Substitutions in a nanobody against a Kp4 domain protein

The starting design was a nanobody of 120 residues, and the model could not place it on its target with any confidence. That target was a killer toxin Kp4 domain-containing protein from the leotiomyceta fungi, and the sequence used may be just one domain of it.

The target sequence: MKPTTILTALALGLTTPLALAKNCNGSLHYCGRGLLNKGNYYDQIVTALSEKGQTVDDIHIHESLFYCKSNGDITFQSYCAAGCEGGGAGNSDYCG

The starting nanobody: QGQLVESGGGLVQPGGSLRLSCADAGSTFSTSEVGWYRQAPGKERELVARIDDDGLAVYADFVKGRFTISRDNAKSTLYLQMNSLKPEDTAMYYCAKSESPWGLPSRVYWGQGTRVTVSA

Computed backbone of the complex, before any changes:
């Protein structure tokens, strides 16, 4: 149970939601939409797109494919012009 | 194309409006992501807009606020309100439904398409 194990006085002072947040699994590819559902990836997605000279807008944020490195950082792989699709538990996502 | 049927396409003058509909006869509409795609002659199919089961919508850059995607789960119907149409919007428009069964890859179902022609 993750929320109870991190309850220090300082951690509770941050008033973060108790929603379950998961880091991405290293070596898998993720749709941006999937990363946003997993946790606070918005700023990382924007950074990853910018570093590769990609347009930073809602559709590139949600429908691009990103690689999750072993340290949990993400890098842009490709924009999915025909949409990005989930690969299922334990599998990489893919462009449609 | 099993379960998805588009309608509402046609010929319209530049600046005009059309409303596309996509009726899903299947049972998974309310829990699926659904979207509109288009394919102009000689071009690759491209995403126009996509809306998830919570109603969160994303739009391609070329839409520029001219189109609005919406869904009516009670009628299992997806809509695209297209305003300020330009000749560049001429294409075959398809709806698609993406089922995401827990633990399994997405399964995408396509409609047959409805033609939109914007004459200069």
């Amino acid at each position: 149970m993750k929320p109870t194990t991190i309850l220090t006085a300082l951690a509770l002072g941050l008033t973060t939601p108790l929603a379950l947040a998961k880091n991405c699994n290293g070596s898998l590819h993720y749709c941006g939409r999937g990363l946003l559902n997993k946790g606070n990836y918005y700023d990382q997605i924007v950074t990853a797109l910018s570093e590769k000279g990609q347009t930073v807008d809602d559709i590139h944020i949600h429908e691009s494919l990103f690689y999750c490195k072993s340290n949990g950082d993400i890098t842009f792989q490709s924009y999915c012009a025909a949409g990005c699709e989930g690969g299922g538990a334990g599998n990489s996502d893919y462009c449609g | 194309q099993g379960q998805l049927v588009e309608s509402g396409g046609g010929l319209v003058q530049p600046g005009g409006s059309l409303r596309l509909s996509c009726a899903d006869a299947g049972s998974t509409f309310s829990t699926s992501e659904v979207g509109w795609y288009r394919q102009a002659p000689g071009k690759e199919r491209e995403l126009v807009a996509r809306i998830d089961d919570d109603g969160l919508a994303v739009y391609a850059d070329f839409v520029k606020g001219r189109f609005t995607i919406s869904r009516d789960n009670a009628k299992s119907t997806l809509y695209l309100q297209m305003n300020s149409l330009k000749p560049e919007d001429t294409a075959m428009y398809y709806c698609a439904k993406s089922e995401s069964p827990w633990g399994l890859p997405s399964r995408v179902y396509w409609g047959q398409g409805t033609r939109v022609t914007v004459s200069a």

Every gain or loss in binding described here, like every structure, was a computational estimate and not a measurement. Residues are numbered sequentially along each chain, without an antibody numbering scheme. Each variant was made from the running best and compared with it, beginning with the starting design.

The first variant, V58L/S106T, was predicted to impair binding. It lengthened a hydrophobic side chain in the nanobody's CDR2 loop and added a methyl branch to a serine in CDR3. Neither design had a dependable placement on the target, so contacts could not explain the loss, and the two substitutions could not be judged separately.

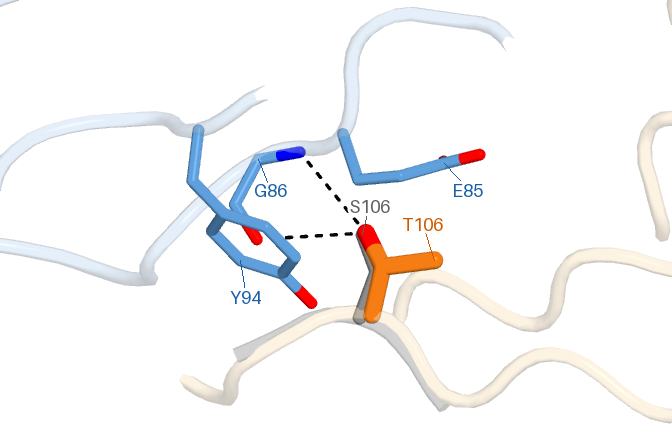
S106T is shown near target Glu85, Gly86 and Tyr94, with the old side chain in gray, the new one in orange and target residues in blue. These views use one predicted model apiece and draw its polar contacts as dashes; the description keeps to bonds found in a majority of the models.

With S98T, in CDR3, computed binding went down. Threonine kept the hydroxyl of serine and added bulk next to the backbone, but the complex remained too uncertain to say what that bulk met.

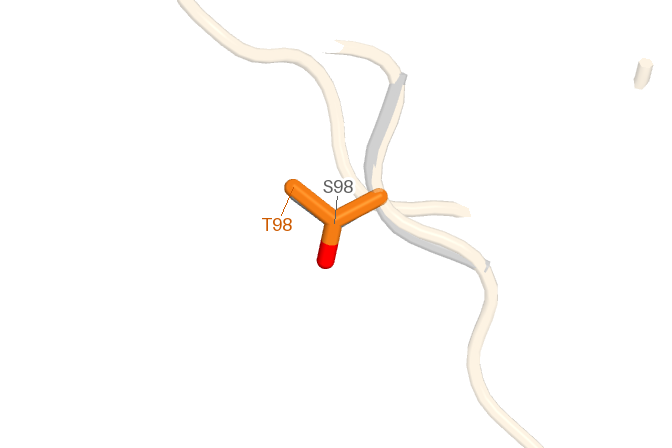
S98T is shown with the old binder laid onto the new pose and no target residue close enough to draw.

P105H, further along CDR3, made the nanobody less likely to bind, by the model. Exchanging proline for histidine frees the backbone and adds a polar aromatic ring. There was again no reliable geometry to interpret, and the starting design remained the running best.

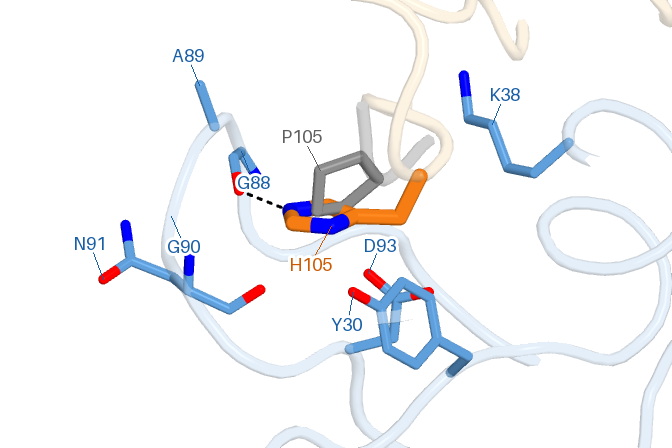
P105H is shown with the old binder laid onto the new pose, among target residues including Tyr30, Lys38, Asn91 and Asp93.

E33D, in CDR1, was predicted to boost binding greatly. The nanobody now took up a well-defined position, with its Asp33 forming a salt bridge to Arg33 on a target helix. Glutamate and aspartate carry the same charge and differ by a single methylene group, so the gain presumably came from fit. The shorter, less flexible side chain may have held its carboxylate where the arginine could meet it without crowding the neighbors. This variant became the running best, and Asp33 was carried forward.

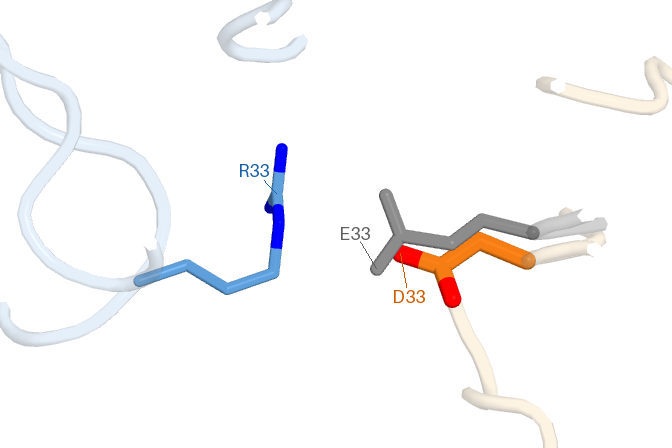
E33D is shown beside target Arg33.

Predicted binding was far weaker with S106Y. In the running best, the nanobody's Ser106 lay against target Gly86, where the two backbones were hydrogen bonded and the serine hydroxyl also bonded to the glycine backbone. With tyrosine, the model lost its clear picture of the complex. Backbones that approach this closely leave little room, and a large aromatic ring probably could not be accommodated.

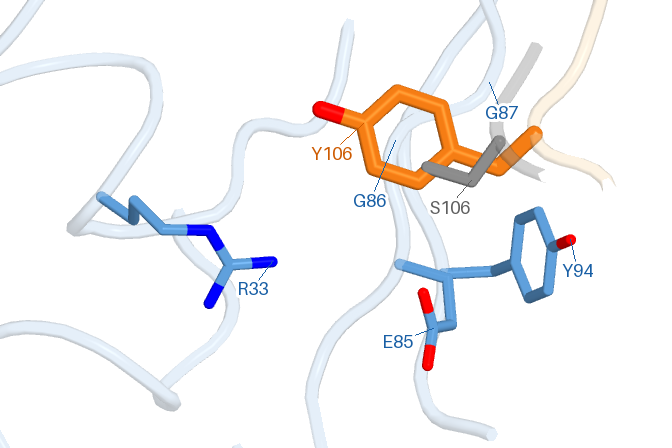
S106Y is shown with target Arg33, Glu85, Gly86, Gly87 and Tyr94.

P105T was predicted to diminish binding. The nanobody's Pro105 had rested against target Gly87, and threonine kept that contact while adding a hydrogen bond to the backbone of target Gly86. The contacts alone therefore did not explain the loss. One possibility is that proline's restraint on the shape of CDR3 was worth more than the added bond.

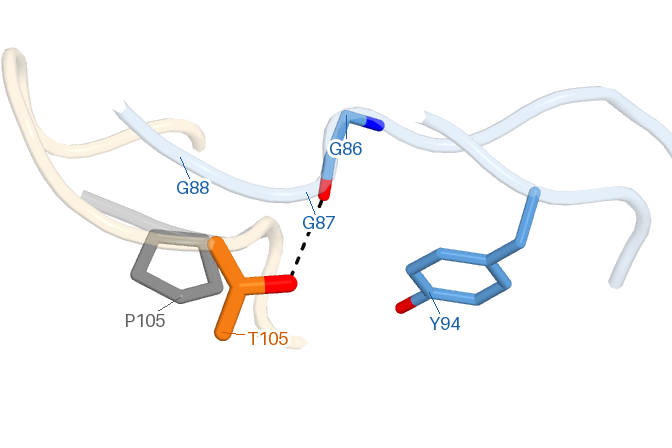
P105T is shown with target Gly86, Gly87, Gly88 and Tyr94.

Computed binding fell sharply with R50Q, in CDR2. The nanobody's Arg50 had formed salt bridges with target Glu63 and Glu85 and a hydrogen bond to the backbone of target Cys84, so it engaged a helix and a loop at once. It also sat near the like charge of target Arg33. Neutral glutamine removed that repulsion, yet the variant had no settled placement, which suggests that the salt bridges mattered much more.

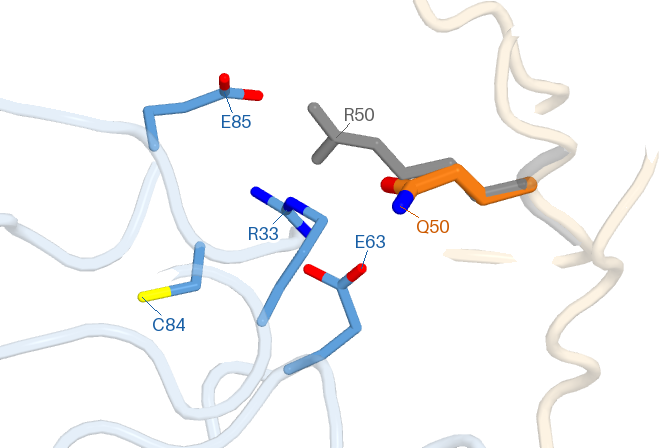
R50Q is shown with the variant laid onto the earlier design's pose, near target Arg33, Glu63, Cys84 and Glu85.

D33G left the nanobody much less likely to bind, by the model. Glycine had no side chain with which to keep the salt bridge to target Arg33, and the arrangement of the two proteins became uncertain again. Simply making this position smaller than glutamate was evidently not enough, and the aspartate seemed to contribute an interaction of its own.

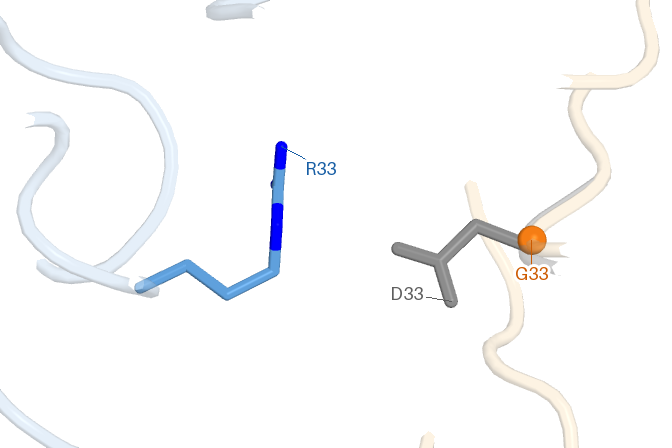
D33G is shown next to target Arg33.

At the same position, D33W was predicted to impair binding, though less severely than glycine. Tryptophan gave up the salt bridge but lay against target Arg33, and the complex stayed well defined. An aromatic face can interact favorably with arginine's guanidinium group, which may have been partial compensation. The running best kept its aspartate.

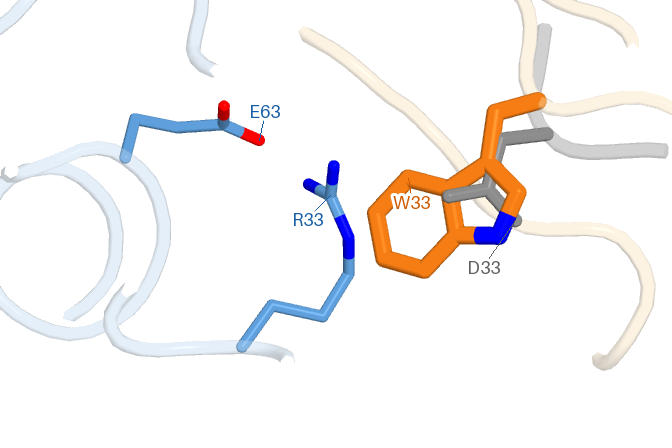
D33W is shown with target Arg33 and Glu63.

The CDR2 pair R50T/Y59L made predicted binding much weaker. Threonine had neither the charge nor the reach that had linked the nanobody's Arg50 to target Glu63, Cys84 and Glu85, whereas the nanobody's Tyr59 had only grazed target Ile59. The variant could not be placed reliably. Losing the arginine was the likelier cause, given R50Q, although a contribution from Y59L could not be excluded.

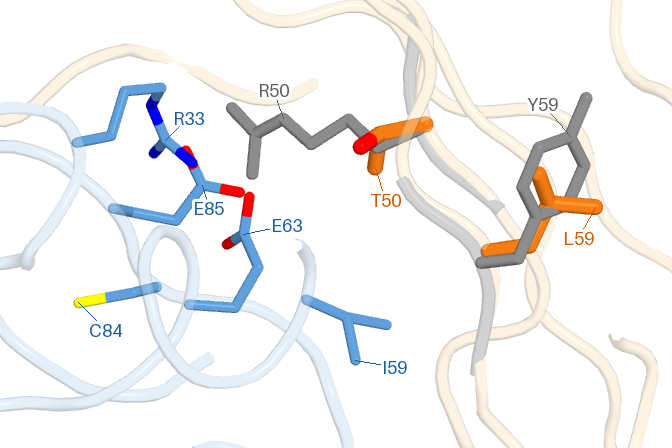
R50T/Y59L is shown with the variant laid onto the earlier design's pose, near target Arg33, Ile59, Glu63, Cys84 and Glu85.

With L104S, in CDR3, computed binding went down. Leucine and serine each made only glancing contact with target Gly88, so the interface offered no clear explanation. The leucine may instead have helped to support the nanobody's own loop.

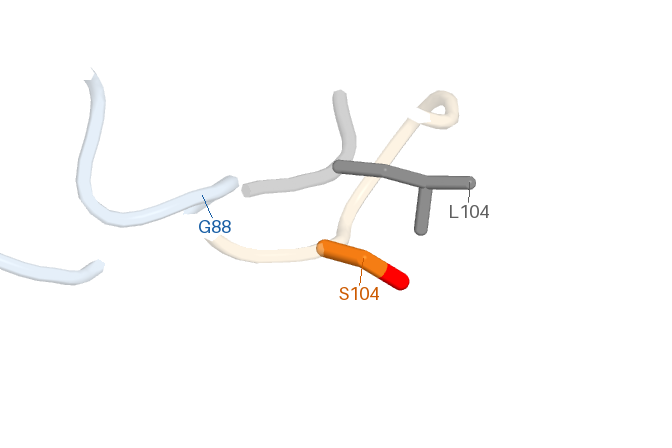
L104S is shown beside target Gly88.

R50S/G103E, which changed CDR2 and CDR3 together, was predicted to diminish binding greatly. It removed the arginine that paired with target Glu63 and Glu85, and it put a charged side chain on the nanobody's Gly103, whose backbone had been hydrogen bonded to that of target Ala89. No trustworthy complex emerged. Either substitution could have done harm, and this variant could not divide the blame.

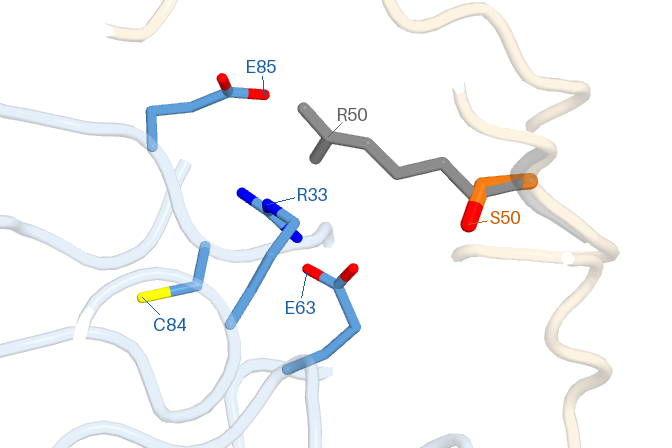
R50S is shown with the variant laid onto the earlier design's pose, near target Arg33, Glu63, Cys84 and Glu85.

G103A on its own also sent computed binding steeply down. The backbone hydrogen bond with target Ala89 survived, so the contacts did not account for so large an effect from one methyl group. Glycine can adopt backbone angles that are costly for other residues, and CDR3 may have needed that freedom, or simply the space, to lie along the target's loop.

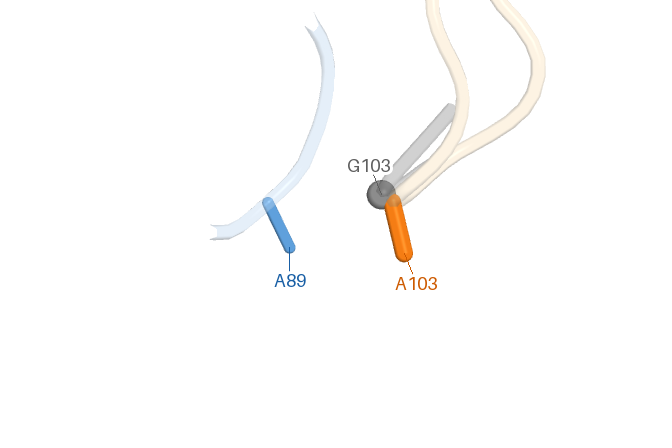
G103A is shown near target Ala89, with the old binder laid onto the new pose.

L56F, in CDR2, was predicted to improve binding. The nanobody's Leu56 had leaned on target His62, and phenylalanine kept that contact while extending to target Asp58, about a helical turn away. The broad, flat ring probably covered this face of the helix more fully than leucine could. The design with both E33D and L56F became the running best.

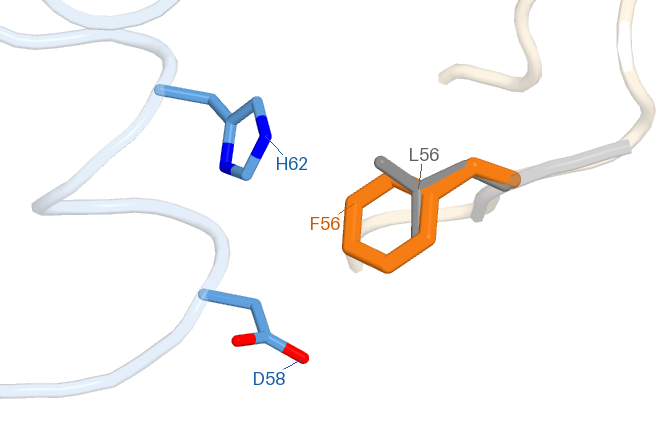
L56F is shown with target Asp58 and His62.

With Y59I/V108R, predicted binding was stronger. At nanobody position 59, isoleucine only brushed target Ile59, as tyrosine had. In CDR3, the nanobody's Val108 had rested against target Glu85 without being able to answer its charge. Arginine kept that contact and formed a salt bridge with the glutamate, while also hydrogen bonding to the backbone of target Ala82 and reaching target Gly96.

The surroundings adjusted as well. The nanobody's framework residue Tyr37 came against target Ala82. Its Ser106 lost the side-chain hydrogen bond to target Gly86, but settled against that glycine and gained a backbone hydrogen bond to target Tyr94. The contacts pointed to Arg108 as the main contributor, though neither substitution was made alone. Both were carried forward in the new running best.

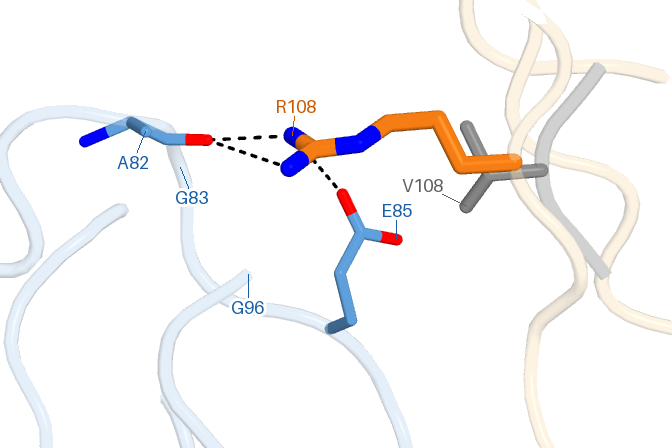
V108R is shown with target Ala82, Gly83, Glu85 and Gly96.

S106M made that design less likely to bind, by the model. Methionine preserved the packing against target Glu85 and Gly86 and the backbone hydrogen bonds to target Gly86 and Tyr94. What it lost was the hydrogen bond that the serine hydroxyl made to target Glu85 in the running best. Taken with the tyrosine and threonine variants, this suggested that the position favored a hydroxyl on the smallest possible side chain.

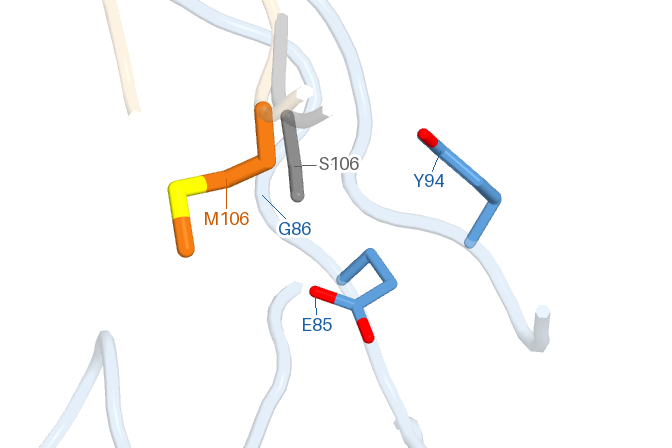
S106M is shown with target Glu85, Gly86 and Tyr94.

R108K was predicted to impair binding severely. Lysine still lay against target Glu85 and formed the salt bridge, but the hydrogen bond to target Ala82 and the contact with target Gly96 were gone. Nearby, the nanobody's Ser106 switched its side-chain hydrogen bond from target Glu85 to the backbone of target Gly86 and lost its packing against that glycine. Positive charge alone was apparently insufficient. Arginine's flat guanidinium group can donate hydrogen bonds across a wider span than lysine's amine, which probably let it engage the glutamate and the target backbone together.

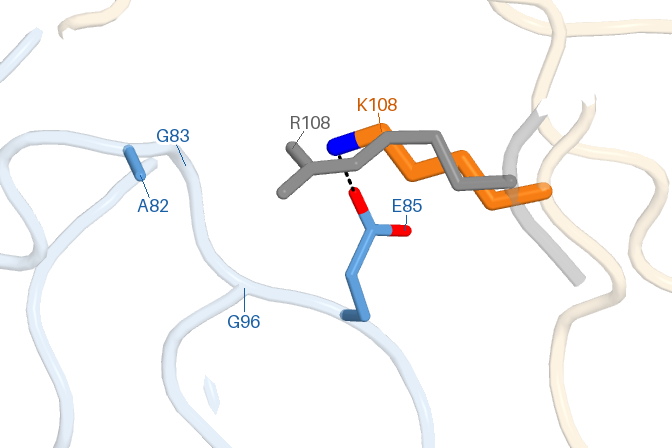
R108K is shown with target Ala82, Gly83, Glu85 and Gly96.

Computed binding dropped a long way with S98H/P105M, both in CDR3. Histidine kept the hydrogen bond that the nanobody's Ser98 had made to target Glu85, but methionine found no lasting contact where Pro105 had met target Gly87. The nanobody's Ser106 lost its hydrogen bond to target Glu85 and its backbone pairing with target Gly86, and its Tyr37 left target Ala82. New packing appeared, of nanobody Arg50 against target Arg33 and of nanobody Trp102 against target Cys31 and Arg33, without making up the difference. The pattern suggested a shifted CDR3, in keeping with the other losses on replacing the proline, but the histidine may have shared responsibility.

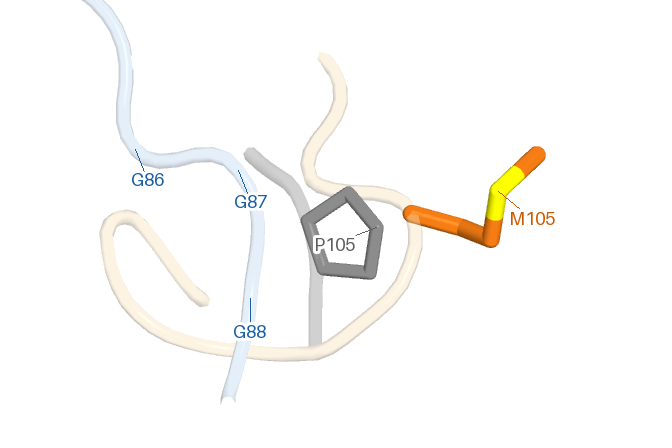
P105M is shown with target Gly86, Gly87 and Gly88.

The best design overall was therefore E33D/L56F/Y59I/V108R. Its predicted binding was far stronger than that of the starting nanobody, and its interface was modelled with confidence.

The final sequence: QGQLVESGGGLVQPGGSLRLSCADAGSTFSTSDVGWYRQAPGKERELVARIDDDGFAVIADFVKGRFTISRDNAKSTLYLQMNSLKPEDTAMYYCAKSESPWGLPSRRYWGQGTRVTVSA

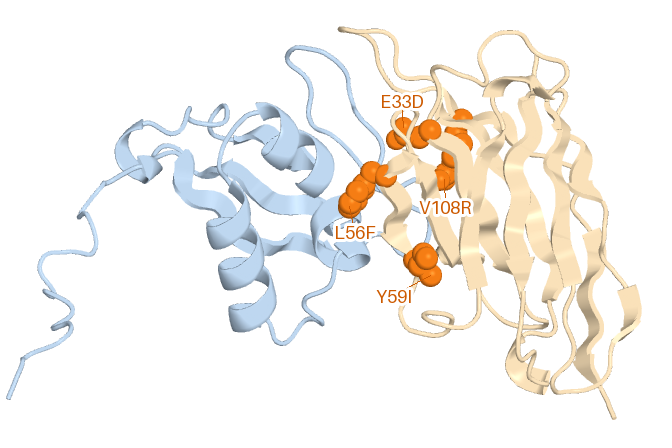
The whole final complex is shown with the target in pale blue, the nanobody in pale orange and the side chains that differ from the start as orange spheres.

The predictions favored a binder that served two neighboring surfaces of this target. On the helices, they favored a short acidic side chain at nanobody position 33 to pair with target Arg33, and an aromatic ring at position 56 to cover target Asp58 and His62. The nanobody's Leu47 and Val58 added packing there, though neither was varied alone. Between the helices and the loop, the predictions called for arginine at nanobody position 50, spanning target Glu63 and Glu85.

On the loop, target Glu85 was the hub, also met by the nanobody's Ser98, Ser106 and Arg108. The glycine-rich stretch beyond it offered mostly backbone, and the model preferred a close-fitting CDR3 that kept Gly103, Leu104, Pro105 and a small serine at 106. The changes to avoid in the nanobody, by these predictions, were lengthening or removing the acid at 33, giving up Arg50, adding bulk at 103 or 106, and replacing the proline. Similar chemistry was no guarantee of a similar result: glutamate for aspartate at 33, alanine for glycine at 103 and lysine for arginine at 108 each carried a large cost in computed binding.